The target is a cyclic nucleotide-binding domain from a bacterial protein. The site spans a long terminal helix, a neighbouring strand hairpin and the short helix and loops between them. The binder is an 80-residue, three-helix minibinder. Every structure and binding outcome here is predicted, not measured.

Target: DDKVAFLSAHPIFREIDRDALTQLCQYAKTRKFRKGAVVFSKGDPGDRLLLVMSGTVKIGVSAASGRSTIFNLVAAGALFGEIAFLDGSARTADAVANTACEILTFDKRDFLPFMQSQPVLLMKFIELLCQRLRWV

Starting binder, the first baseline: QPKLTKAQRAFKAFQKALKRAKTALEKFEDDDDDEDGADALIAAFSELWKVGVEAIEAALDDDDDELLEILKKYGLLLIF

At the outset, binder helix 1 lies along target M123 to V136. Helix 2 runs from target I126 past D87 to the hairpin around A63, while helix 3 and the tail reach target F71 and R132.

## Mutant 1

L48Y in helix 2 and L77I in helix 3 leave the modelled interaction about the same. Residue 48 only grazes the target either way. The branched I77 keeps target R132 but loses L133 and V136, at no evident net cost. The baseline stays.

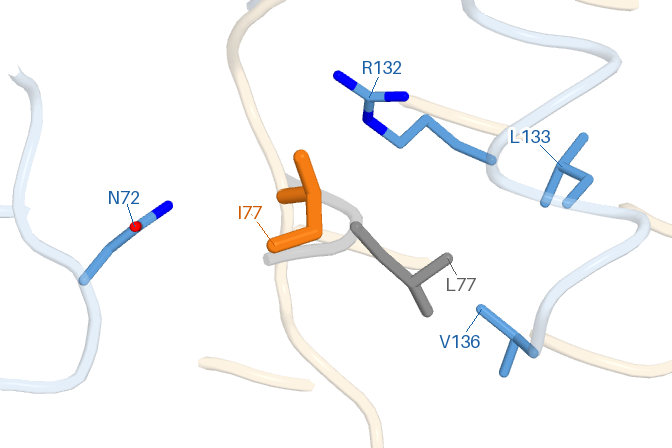
L77I beside target R132, L133 and V136, with the old side chain gray, the new one orange and the target blue. Each close-up shows one of several predicted models, with close polar atoms joined by dashes; the description keeps to bonds found in a majority of the models.

## Mutant 2

With loop replacement D63G, helix 3 replacements Y74K and L77H, and F80R in the tail, predicted binding hardly changes. G63 gives up a salt bridge to target R67, K74 loosens from V136, H77 turns to W135, and R80 leaves a largely hydrophobic pocket. Binder L78 gains target V136, but the contacts do not explain why so much loss is tolerated. Nothing is kept.

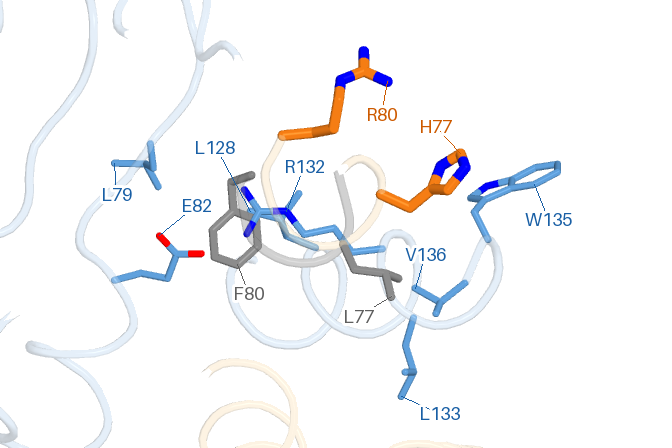
F80R and L77H near target L128, R132, L133 and W135.

## Mutant 3

L48I and D61P, both in helix 2, make binding far less likely by the model, which finds no reliable pose. D61 had hydrogen-bonded to target A64 and S65. Proline cannot supply those bonds and may distort the helix end, though L48I is not tested separately. Both are dropped.

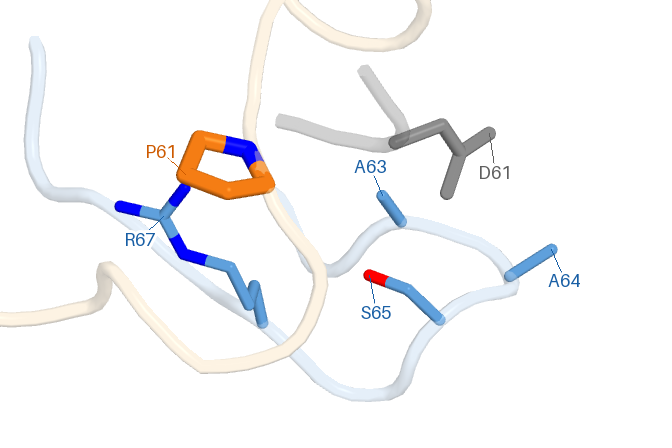
D61P laid onto the earlier pose, beside target A64 and S65.

## Mutant 4

The modelled interface holds level with E57A in helix 2 and D65G in helix 3. Salt bridges to target K42 and R67 vanish, while A57 meets A63 and binder V53 and I56 settle on target V61. Those bridges appear dispensable here, perhaps offset by the new packing. The baseline stands.

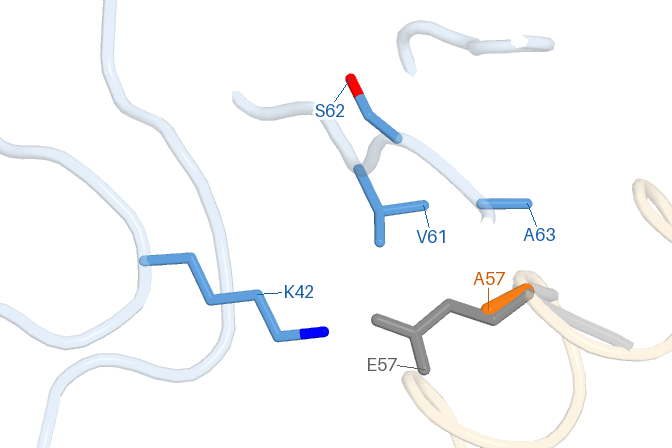
E57A near target K42, V61 and A63.

## Mutant 5

K22N and L25F in helix 1, with loop replacements D34E and L78R, weaken the modelled interaction. The shorter N22 loses its hold on target V136, and F25 trades L133 for R134. R78 only brushes target R132, and residue 34 stays clear of the interface. A poorer fit along the terminal helix may be responsible; the set is discarded.

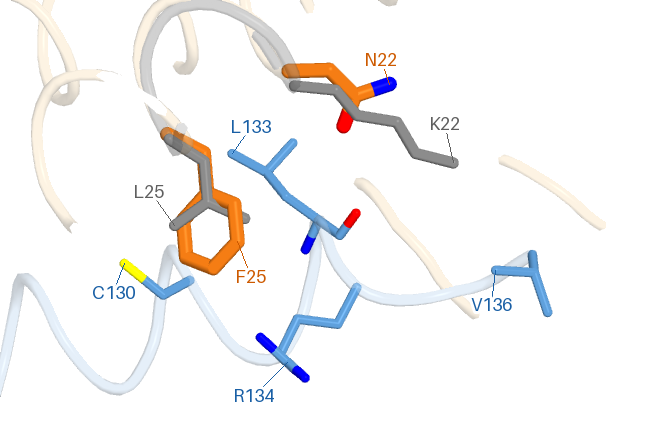
L25F and K22N against target C130, L133, R134 and V136.

## Mutant 6

F28L in helix 1 and E57R in helix 2 have no clear effect on predicted binding. The smaller L28 leaves target M123 and withdraws from I126 and C130. R57 loses the K42 salt bridge but lies against target V61 and A63, which may compensate. Neither is retained.

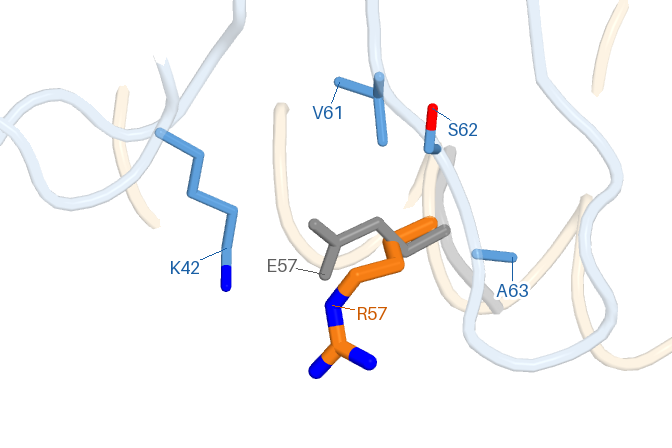
E57R near target K42, V61 and A63.

## Mutant 7

The modelled interface improves with L25E in helix 1, A43S and W49P in helix 2, and D63N in the following loop. E25 still packs on target C130 and L133 and adds a salt bridge to R134, suiting a spot where a hydrophobic surface meets a positive charge. N63 swaps its salt bridge with target R67 for a hydrogen bond; S43 makes no lasting contact.

P49 retains only target I83, and binder F80 moves onto F71, T92 and A93, the target surface the tryptophan vacates. No single replacement can be credited, and all four enter the baseline.

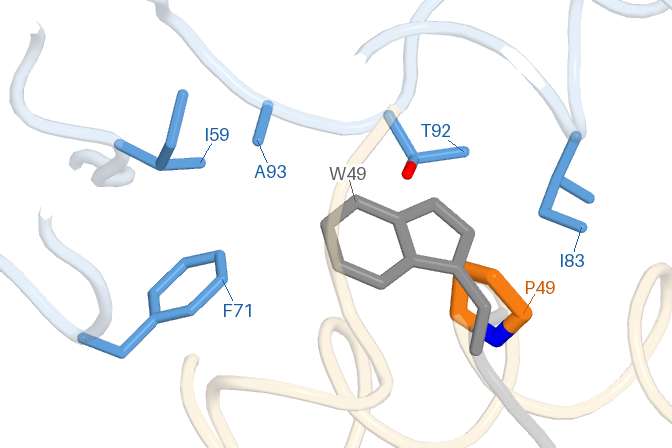
W49P among target F71, I83, T92 and A93.

## Mutant 8

A21L in helix 1, E57S and L60P in helix 2, and L78P in the tail leave the binder much less likely to bind, by the model. No dependable pose emerges. L60 had nestled against target A63 and R67 to T69, L78 against F71, and E57 against K42. The prolines are plausible causes, removing leucine packing and constraining the backbone. The baseline is unchanged.

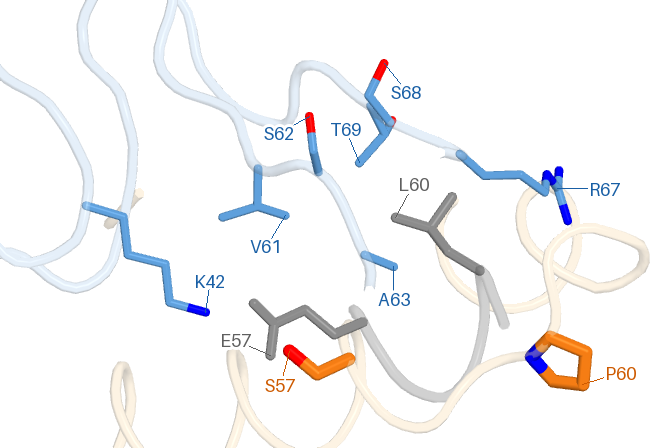
L60P and E57S laid onto the earlier pose, near target K42, A63, R67 and T69.

## Mutant 9

Helix 3 takes L68M and K72Q, and the modelled interaction gets weaker. M68 packs more closely on target T69. Q72 keeps the hydrogen bond to T69 and adds one to the I70 backbone, but leaves F71. Lysine's long aliphatic stem may suit that ring better. The pair is set aside.

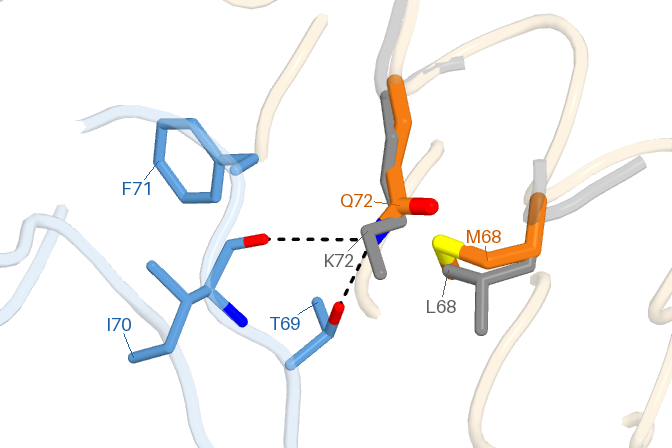
K72Q and L68M beside target T69, I70 and F71.

## Mutant 10

Under S46W and I56V, both in helix 2, the modelled interface deteriorates. W46 touches target D87 as serine did, so its bulk finds no new partner. The shorter V56 shifts from target F71 to V61. Either a large ring beside an acid or reduced cover of F71 could explain the decline. Neither is kept.

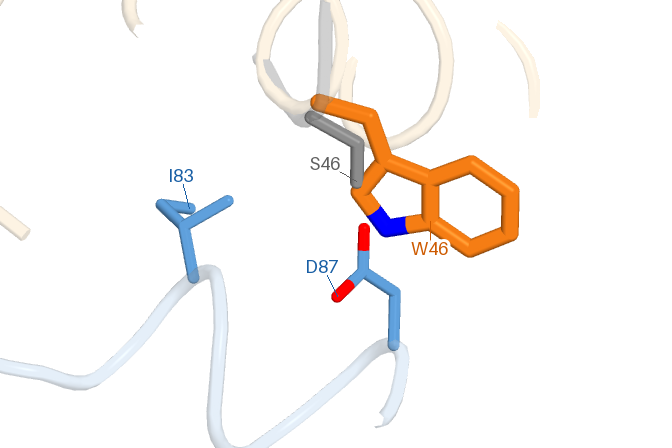
S46W beside target I83 and D87.

## Mutant 11

L76S in helix 3 and F80I in the tail strengthen the modelled interaction. S76 only skims target R132, where leucine had packed. I80 leaves target F71 and A93 for I83 and A84, keeping T92. A compact aliphatic side chain may fit this recess better, or the smaller S76 may let the tail settle. This becomes the baseline.

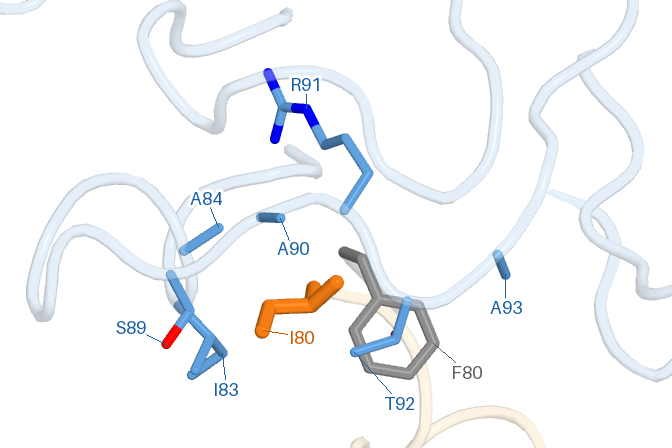
F80I near target I83, A84, T92 and A93.

## Mutant 12

A21L in helix 1 and A38I in helix 2 make binding more likely, by the model. L21 offers target L133 a larger hydrophobic surface than alanine did, while I38 still only grazes I126. Nearby, binder I42 gains target L86, and binder F45 moves from L133 to C130, suggesting useful repacking. Both are carried forward, which also shows that L21 need not have been the problem in mutant 8.

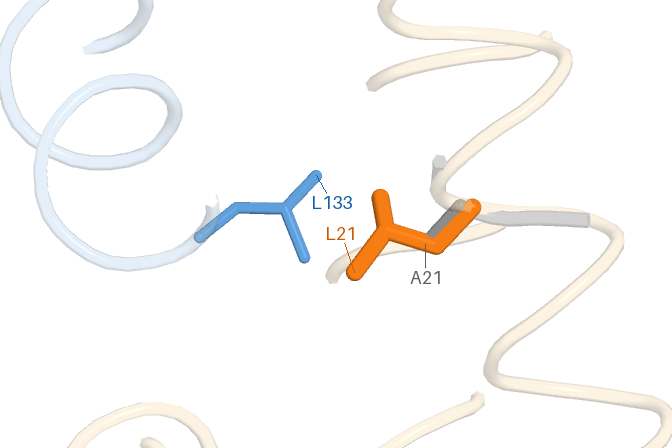
A21L against target L133.

## Mutant 13

The tail replacements I79V and I80F give a weaker modelled interaction. I79 had packed on target E82, I83 and L86, a grip the shorter valine largely loses. In this baseline I80 rests on target F40 and I59; phenylalanine keeps both but loses the backbone hydrogen bond to R91. The tail seems sensitive to shape as well as hydrophobicity, and both isoleucines stay.

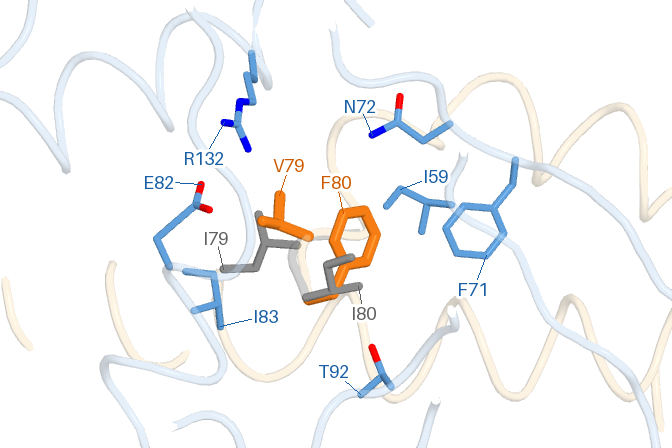
I80F and I79V near target I59, E82 and I83.

## Mutant 14

With Y74K and L77H in helix 3, the modelled interface deteriorates sharply. Y74 had covered target V136, and L77 had packed on R132, L133 and V136. Both polar newcomers turn to W135 instead, probably leaving that hydrophobic patch poorly covered. The pair was tolerated in mutant 2, so its cost appears to depend on the surrounding sequence. It is not adopted.

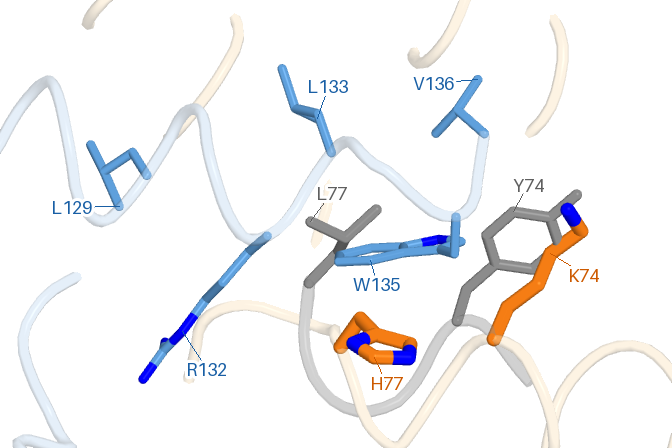
L77H and Y74K near target R132, L133, W135 and V136.

## Mutant 15

Y74K in helix 3, now paired with I80F in the tail, lowers the predicted likelihood of binding. K74 still reaches target V136. The phenylalanine keeps target I59, loses F40, and exchanges the R91 hydrogen bond for backbone bonds to G81 and E82. Together with mutants 11 and 13, this points toward isoleucine at position 80, without isolating it. The baseline remains.

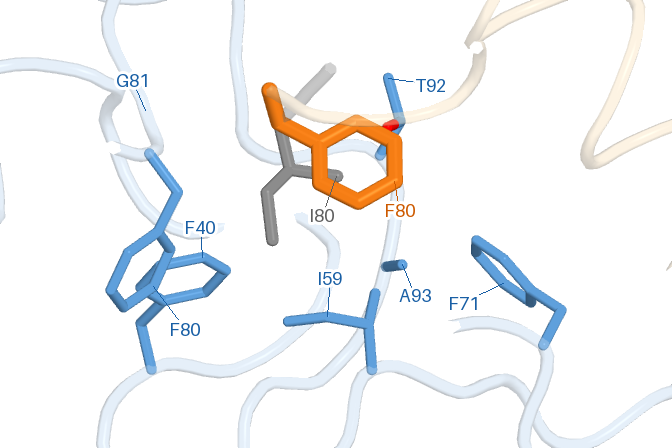
I80F near target F40, I59 and G81.

## Mutant 16

The modelled interaction weakens with S46A in helix 2 and L77H in helix 3. A46 loosens from target D87. H77 hydrogen-bonds to target W135 and the R132 backbone but abandons L133 and V136, so polar bonds may be a poor exchange for leucine's packing in this baseline. Both are dropped.

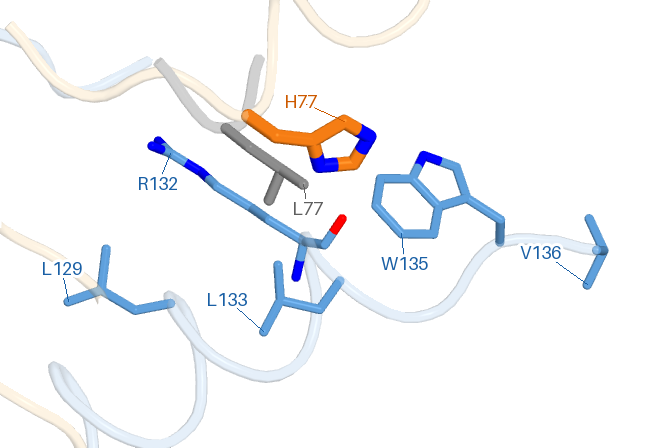
L77H among target R132, L133, W135 and V136.

## Mutant 17

I42K and D61E in helix 2 leave predicted binding essentially level. K42 packs on target L86 as isoleucine did, presumably through its aliphatic stem. The longer E61 keeps the hydrogen bond to the target A64 backbone but loses S65. The baseline is retained.

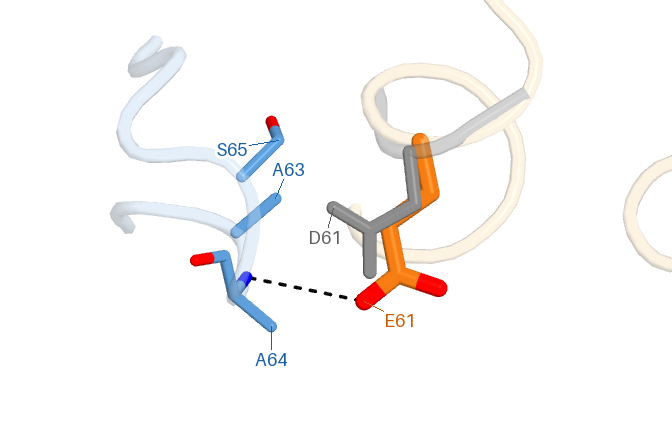
D61E beside target A63, A64 and S65.

## Mutant 18

L21V in helix 1 and E57R in helix 2 make the binder less likely to bind, by the model. V21 still meets target L133, with a smaller side chain. R57 hydrogen-bonds to the target S62 backbone but puts a positive charge beside K42, where glutamate had formed a salt bridge. Binder I79 also slips off target E82 and I83. E57R was tolerated in mutant 6, so repulsion may be only part of the cause. Neither is kept.

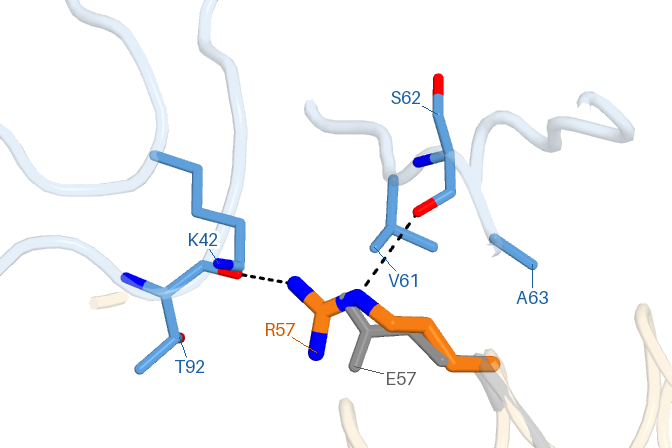
E57R near target K42, V61, S62 and A63.

## What the target wants

The best design is mutant 12, carrying A21L, L25E, A38I, A43S, W49P, D63N, L76S and F80I. Its modelled interaction is far stronger than the starting binder's, and its interface is confidently predicted.

Final binder: QPKLTKAQRAFKAFQKALKRLKTAEEKFEDDDDDEDGIDALISAFSELPKVGVEAIEAALDDNDDELLEILKKYGSLLII

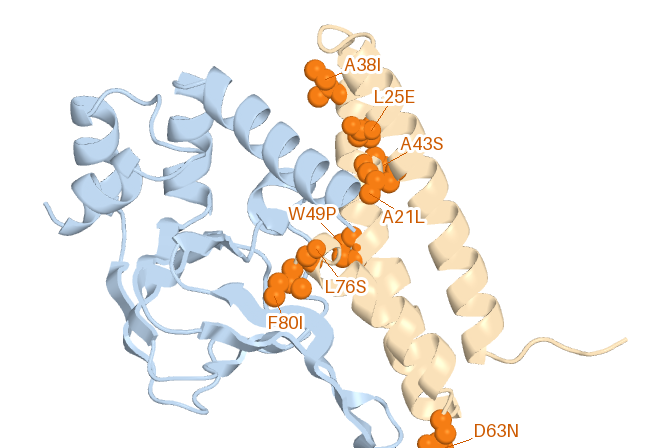
The final complex, target pale blue and binder pale orange, with side chains that differ from the start as orange spheres.

The predictions favor hydrophobic cover of the target's terminal helix: binder L21 and L77 on L133, F45 on L129 and C130, and Y74 on V136. Acidic binder residues at 25 and 29 pair with target R134, and binder K50 with D87. At the hairpin, the favored arrangement has binder L60 packed against target A63 and T69, an acid at 61 bonding to A64, and binder I56, K72 and L78 around F71. The tail does best with isoleucines at 79 and 80, reaching target I83 and I59.

Binder positions 42, 57 and 65 appear more forgiving. The predictions argue against prolines at 60, 61 or 78, although one is accepted at 49. In the later designs they also disfavor polar side chains at 74 and 77, bulk at 46 and phenylalanine at 80. Since every mutant combines replacements, each of these preferences is an inference.